# Minibinder mutants against a Brochothrix thermosphacta protein

The target is the MmcQ/YjbR family DNA-binding protein from Brochothrix thermosphacta.

Target sequence: MVNAGELLKDIVSELPGAMIVHKDEWGADTFLVGGKIFAMNGTNKTGQTILTVKGLPSDNEELVELNTAISPGYYMNKTHWISILLEDESIGAPIIEKCLKQSYQLIYDKLTKKMKAEINEG

Starting binder, the first reference: QLTPAERAKNMFMWVLRKRREMRERRRRNGGKPTDQDFDDSDAEFFDVDQVIDILEKDGIDVAALMQ

Modelled complex:
């Protein structure tokens, strides 16, 4: 099992314009780029720690089929989001990093040209 | 600690606010979409059906929240 909190912070530090903002009212950390959420780190119904990320629907379907620790997004749009059980022994740093970076890119790609310029200038 | 139902209520109210904001922006823009409406992520971020299900199972009156 990896130290998920430190891993997530390390990954986000490499992503231009990305930030983590805790949302008390949702009981979760939200991961933002350009004011848009690209991930959420919180808990599911049974209190297990999850990371919810955006992905392409076909990629999401494959990940859910192949990984018991990955399910359609909890609380989130289930077509576009998946939830990863961060404390499951089958979940290592590489899959967390890949999924989080892909989610960031999907959200970043839909930002306005103005917002992308602001992120790249900072 | 927030319960799952309390989180769901907060998420539901957030969705309602975002939908209201989108409607108001479009009204001010002559009924046309704006850059703030560029995708459905704000309004469709949460699975509203699941959120409503959680609320109703906890005995919360969803219709009252929509008032």
């Amino acid at each position: 099992m990896v130290n998920a909190g430190e891993l997530l912070k390390d990954i986000v530090s490499e992503l231009p314009g990305a930030m983590i903002v805790h949302k008390d009212e949702w009981g979760a950390d939200t991961f933002l780029v350009g004011g848009k959420i690209f991930a959420m780190n919180g808990t599911n119904k049974t209190g297990q720690t999850i990371l919810t990320v955006k992905g392409l629907p076909s990629d999401n379907e494959e990940l859910v089929e192949l990984n018991t620790a990955i399910s359609p997004g909890y609380y989130m749009n289930k077509t576009h989001w998946i939830s990863i059980l961060l404390e499951d022994e089958s979940i290592g740093a590489p899959i967390i990093e890949k999924c989080l970076k892909q989610s960031y890119q999907l959200i970043y790609d839909k930002l306005t040209k103005k917002m992308k310029a602001e992120i790249n200038e900072g | 600690q927030l319960t799952p139902a309390e989180r769901a209520k907060n998420m539901f109210m957030w969705v309602l606010r975002k939908r209201r904001e989108m409607r108001e922006r479009r009204r001010r823009n002559g009924g046309k979409p704006t850059d703030q409406d560029f995708d459905d992520s704000d309004a469709e971020f949460f699975d509203v059906d699941q959120v409503i299900d959680i609320l109703e199972k906890d005995g919360i009156d969803v219709a009252a929240l929509m008032q």

All structures and binding outcomes here are computed, not measured.

## 1. p.Asp47Ile

Q: What does p.Asp47Ile do in the binder loop after helix 2?

A: The mutant is a poorer predicted binder. Asp47 forms a salt bridge with target Lys78, which isoleucine cannot do. That loss may matter, but the mutant's placement is too uncertain to tell.

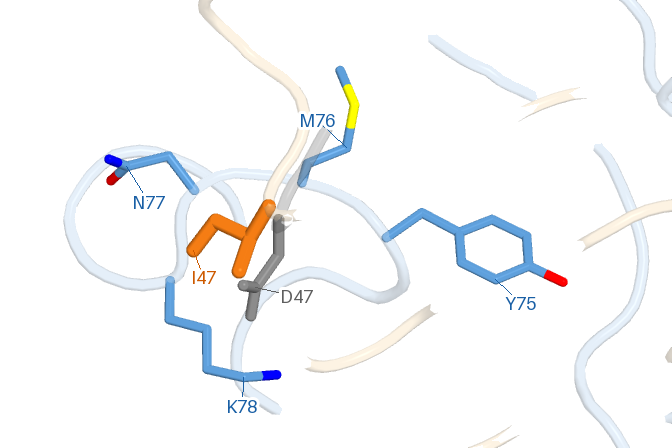
Binder p.Asp47Ile, with the old side chain gray, the new one orange, and target Tyr75, Met76, Asn77 and Lys78 blue. Each close-up shows one of several predicted models, with close polar atoms joined by dashes; the text follows the consensus of the predictions, so the two can differ.

## 2. p.Pro4Asp

Q: How does p.Pro4Asp fare in binder helix 1?

A: It gives a far better predicted binder and becomes the reference. Pro4 offers only a backbone hydrogen bond to target Tyr75. Aspartate hydrogen-bonds to target Tyr74 and Tyr75 and rests against Lys45, so its carboxylate probably suits these donors and the nearby positive charge. Binder Arg7 also gains a hydrogen bond to target Tyr75, and binder Asp39 a salt bridge with target Lys36.

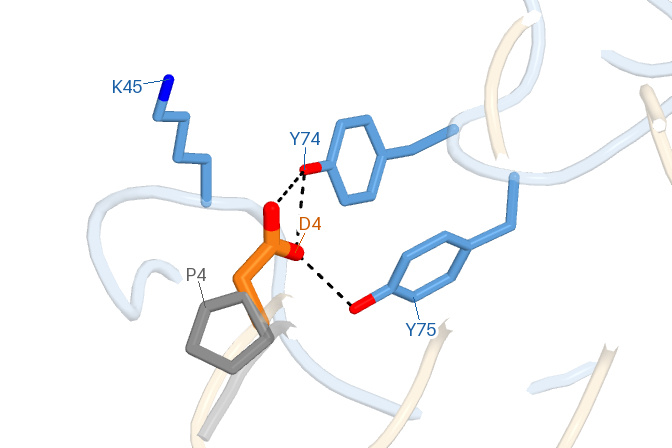
Binder p.Pro4Asp with target Lys45, Tyr74 and Tyr75.

## 3. p.Arg7Tyr

Q: What follows from p.Arg7Tyr in binder helix 1?

A: A poorer predicted binder results. Arg7 lies against target Trp26 and hydrogen-bonds to Thr43 and Tyr75. Tyrosine touches target Glu25, Trp26 and Gly27 but makes neither bond, and binder Leu2 and Asp4 lose packing. These losses seem to outweigh new contacts at binder Phe38.

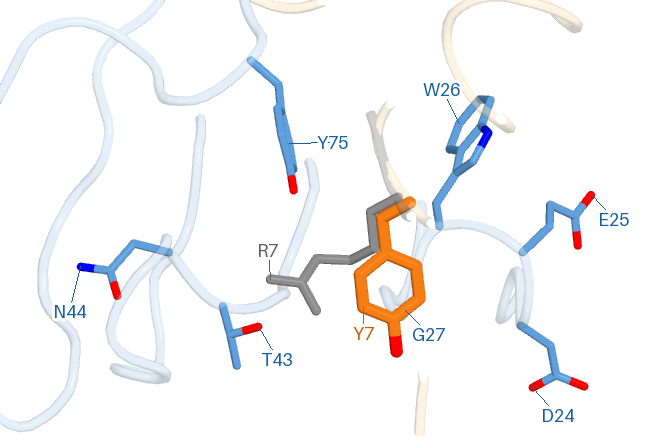
Binder p.Arg7Tyr with target Glu25, Trp26, Gly27, Thr43 and Tyr75.

## 4. p.Phe45Val

Q: What happens when p.Phe45Val shrinks a side chain in binder helix 2?

A: This mutant is a better predicted binder and the new reference. Valine gives up target Trp26 and Ile37 but keeps Met76, Trp81 and the backbone hydrogen bond with Asn77. Target Lys36 loses its salt bridge with binder Asp39 and gains contacts with binder Phe38 and Ser41. The smaller residue may let the helix settle more favorably.

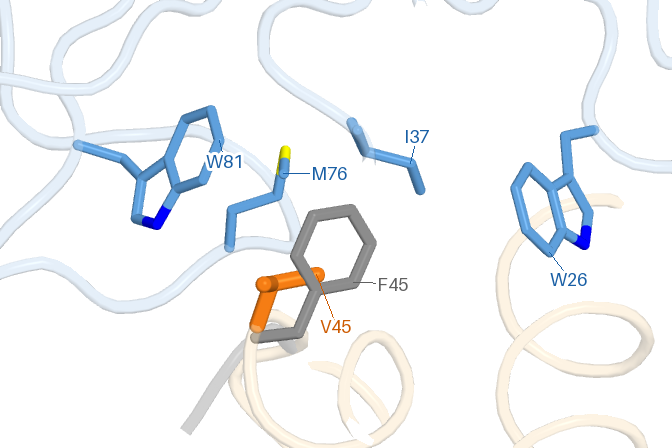
Binder p.Phe45Val with target Trp26, Ile37, Met76 and Trp81.

## 5. p.Ile54Tyr

Q: How does p.Ile54Tyr in binder helix 3 compare with the reference?

A: It is a far poorer predicted binder. Ile54 nestles against target Tyr75, where a larger ring with a polar tip may not fit. The mutant complex cannot be modelled reliably, so this is tentative.

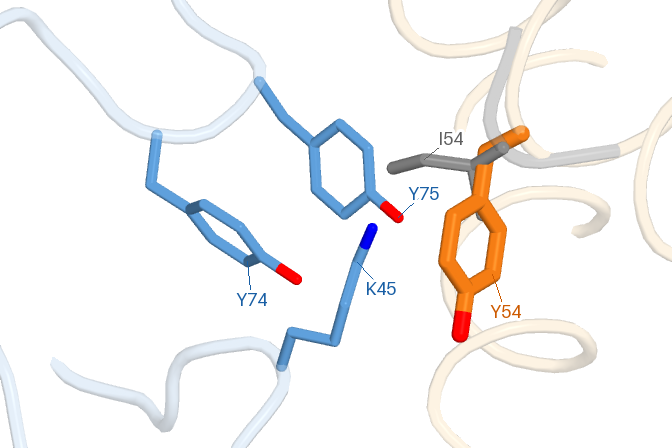
Binder p.Ile54Tyr with target Lys45, Tyr74 and Tyr75.

## 6. p.Phe38Tyr

Q: What does the added hydroxyl of p.Phe38Tyr do in binder helix 2?

A: The mutant is a comparable predicted binder, and Phe38 stays. The backbone hydrogen bond to target Lys36 persists, while packing moves from target Lys36 and Leu111 to Thr112, apparently an even trade.

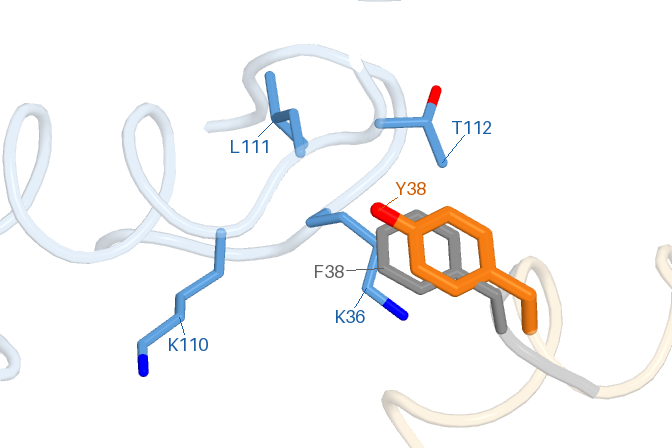
Binder p.Phe38Tyr with target Lys36, Leu111 and Thr112.

## 7. p.Phe46Trp

Q: What comes of p.Phe46Trp in the binder loop after helix 2?

A: The mutation yields a poorer predicted binder. Both rings touch target Trp26, Met40, Tyr75 and Met76, so those contacts do not explain the drop. Binder Arg7 trades its hydrogen bond to target Thr43 for packing, which may reflect a small shift.

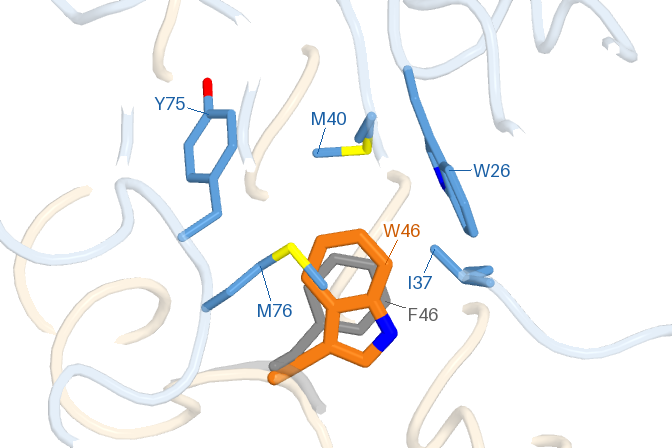
Binder p.Phe46Trp with target Trp26, Met40, Tyr75 and Met76.

## 8. p.Gln50Tyr

Q: How does p.Gln50Tyr fare in binder helix 3?

A: The result is a far poorer predicted binder. Gln50 touches target Tyr74 and hydrogen-bonds to Lys78 and the Tyr75 backbone. Tyrosine touches all three without either bond, suggesting that packing cannot replace the amide's polar links.

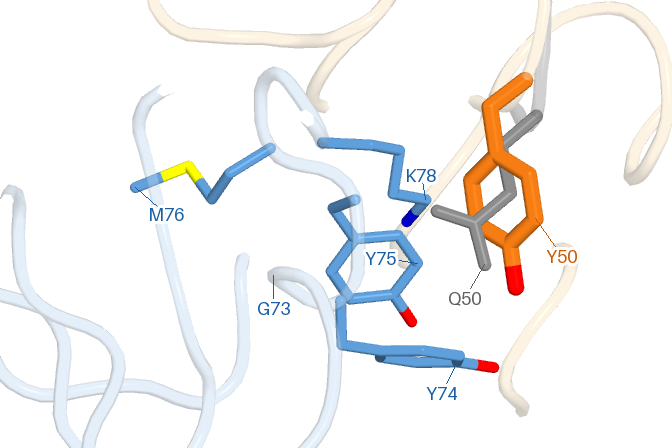
Binder p.Gln50Tyr with target Tyr74, Tyr75 and Lys78.

## 9. p.Asp47Tyr

Q: What if p.Asp47Tyr adds a ring to the binder loop after helix 2?

A: That makes a far poorer predicted binder. The backbone bond with target Tyr75 and the contact with Met76 survive, but the Lys78 salt bridge gives way to simple packing. Both tyrosine and isoleucine remove the negative charge, the likely shared cost.

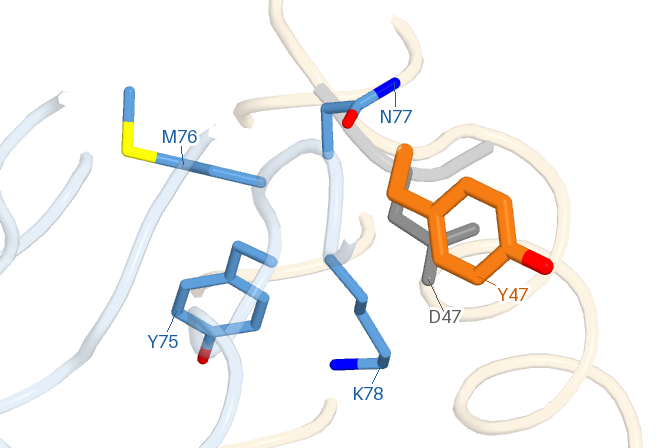
Binder p.Asp47Tyr with target Tyr75, Met76 and Lys78.

## 10. p.Arg7Pro

Q: What is the effect of p.Arg7Pro in binder helix 1?

A: Against the reference, it is a far poorer predicted binder. Proline touches target Trp26 and Tyr75 but lacks arginine's hydrogen bonds to Thr43, Tyr75 and the Asn44 backbone. As with tyrosine here, binder Leu2 and Asp4 lose packing. Proline may also distort the helix.

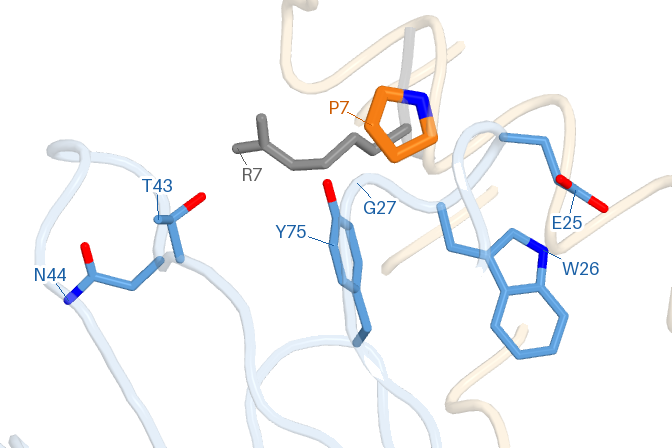
Binder p.Arg7Pro with target Trp26, Thr43, Asn44 and Tyr75.

## 11. p.Phe46Asn

Q: How does the binder loop mutation p.Phe46Asn turn out?

A: A far poorer predicted binder emerges, with no dependable modelled placement. Small, polar asparagine probably cannot fill the nonpolar site formed by target Trp26, Met40, Tyr75 and Met76. Together with the tryptophan result, this suggests a site sized for phenylalanine.

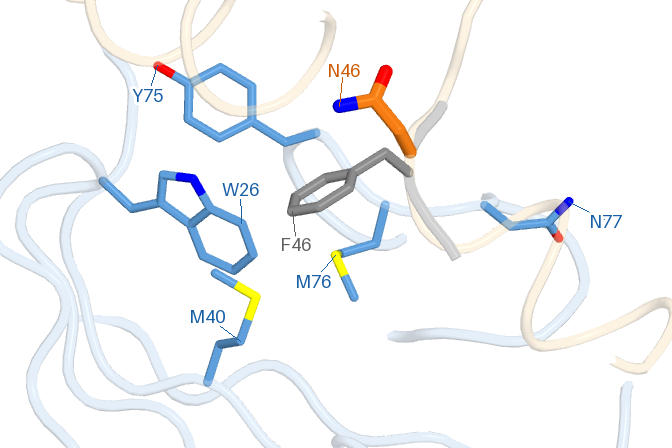
Binder p.Phe46Asn with target Trp26, Met40, Tyr75 and Met76.

## 12. p.Asn10Val

Q: What does p.Asn10Val do in binder helix 1?

A: It produces a far poorer predicted binder. Asn10 hydrogen-bonds to the backbone of target Glu25. Valine touches target Glu25 and Trp26, but its side chain cannot form that bond, which appears to matter more than the added packing.

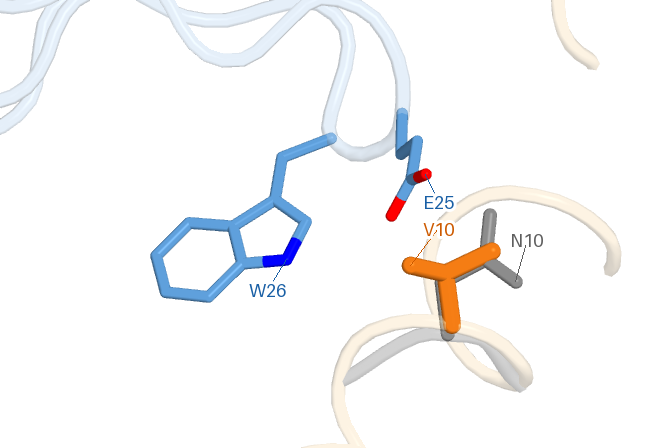
Binder p.Asn10Val with target Glu25 and Trp26.

## 13. p.Asp39Leu

Q: What happens when p.Asp39Leu removes a charge from binder helix 2?

A: The mutant is a better predicted binder and takes over as the reference. Asp39, without its earlier salt bridge, only grazes target Lys36. Leucine lies against target Gly35, Lys36 and Met115, plausibly replacing an idle charge with useful nonpolar contact. Binder Arg7 again swaps its hydrogen bond to target Thr43 for packing, so that bond seems dispensable.

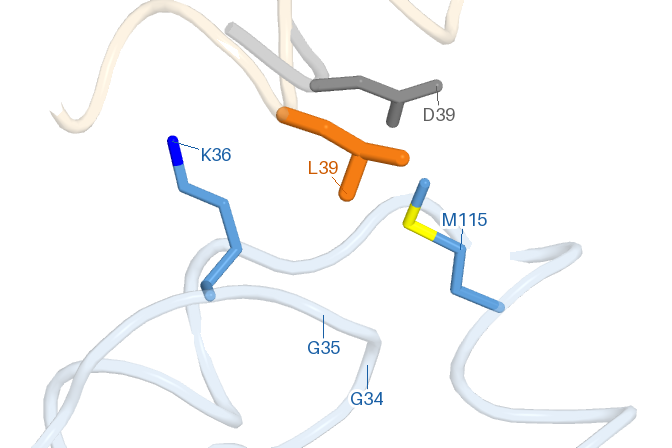
Binder p.Asp39Leu with target Gly35, Lys36 and Met115.

## 14. p.Trp14Tyr

Q: How does p.Trp14Tyr in binder helix 1 compare?

A: It is about as good a predicted binder, so Trp14 remains. Either ring leans on target Trp26, suggesting that the smaller aromatic can do the same job.

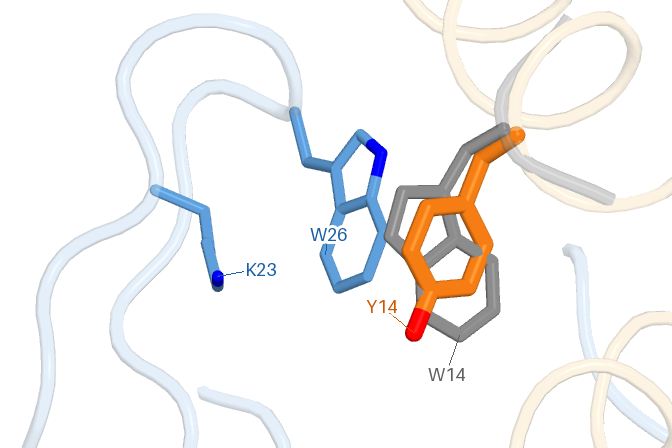
Binder p.Trp14Tyr with target Lys23 and Trp26.

## 15. p.Val51Leu

Q: What follows from p.Val51Leu in binder helix 3?

A: Predicted binding is essentially unchanged, and the reference stands. Leucine packs against target Tyr75, which valine hardly reaches. Binder Asp4 loses its backbone hydrogen bond to that tyrosine, perhaps cancelling the gain.

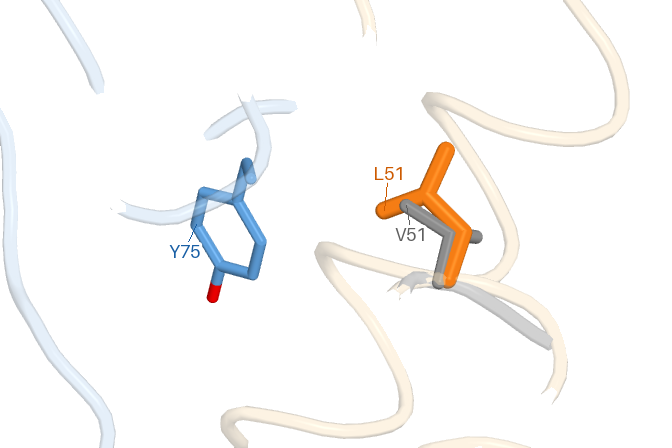
Binder p.Val51Leu with target Tyr75.

## 16. p.Leu2His

Q: What does p.Leu2His do in the binder's N-terminal loop?

A: It gives a similar predicted binder and is not kept. Leucine rests on target Glu25, whereas histidine touches target Asp24 and hydrogen-bonds to its backbone. The two arrangements appear equally serviceable.

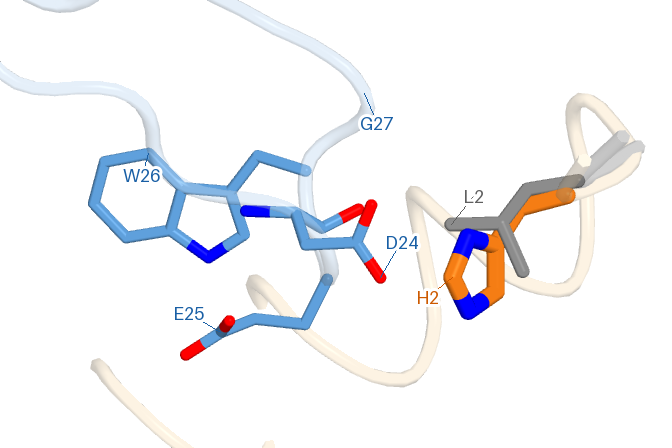
Binder p.Leu2His with target Asp24 and Glu25.

## 17. p.Ser41Asp

Q: How does p.Ser41Asp fare in binder helix 2?

A: As a predicted binder it is roughly level with the reference, which stays. Serine hydrogen-bonds to target Lys36, while aspartate only brushes it and forms no salt bridge. The serine bond may contribute little.

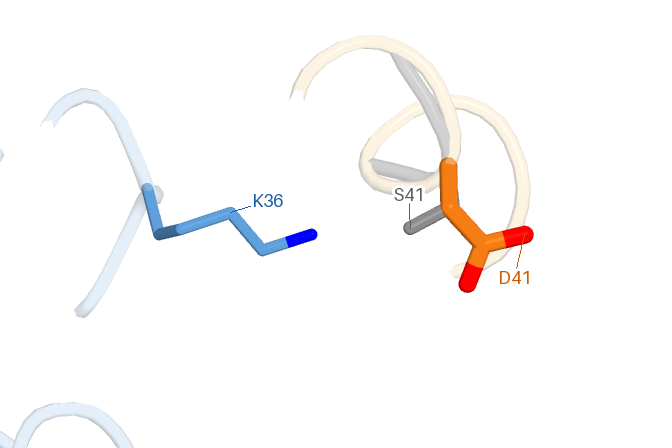
Binder p.Ser41Asp with target Lys36.

## What the predictions favor

The best design carries p.Pro4Asp, p.Asp39Leu and p.Phe45Val. It is a far better predicted binder than the start, with a confidently modelled interface.

Final sequence: QLTDAERAKNMFMWVLRKRREMRERRRRNGGKPTDQDFLDSDAEVFDVDQVIDILEKDGIDVAALMQ

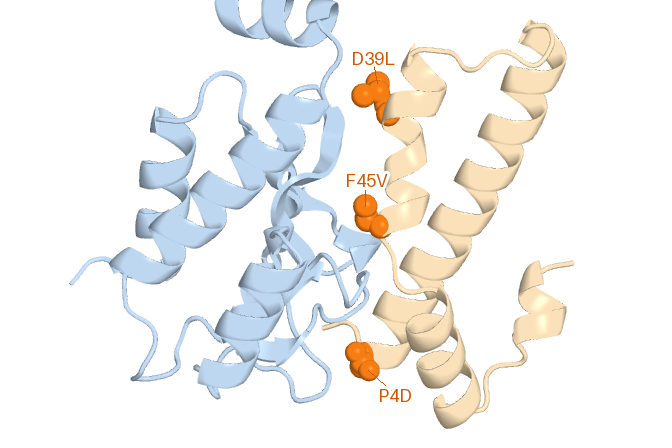
The final complex, with the target pale blue, the binder pale orange and side chains that differ from the start as orange spheres.

The predictions favor well-placed polar groups around target Tyr74, Tyr75 and Lys78, supplied by binder Asp4, Arg7, Asp47 and Gln50. They also favor binder Asn10 against the backbone of target Glu25.

Nonpolar positions appear to need the right size. Binder Phe46 suits the site by target Trp26 and Met40, and binder Val45 suits target Met76 and Trp81. Binder Leu39 reaches target Met115, while binder Ile54 rests on target Tyr75. Binder positions 2, 14, 38, 41 and 51 each tolerate the one alternative tried.

The predictions argue against trading the key polar residues for aromatic or aliphatic ones, putting proline at binder position 7, placing tyrosine at 54, or replacing the phenylalanine at 46 with a bulkier ring or a small polar side chain.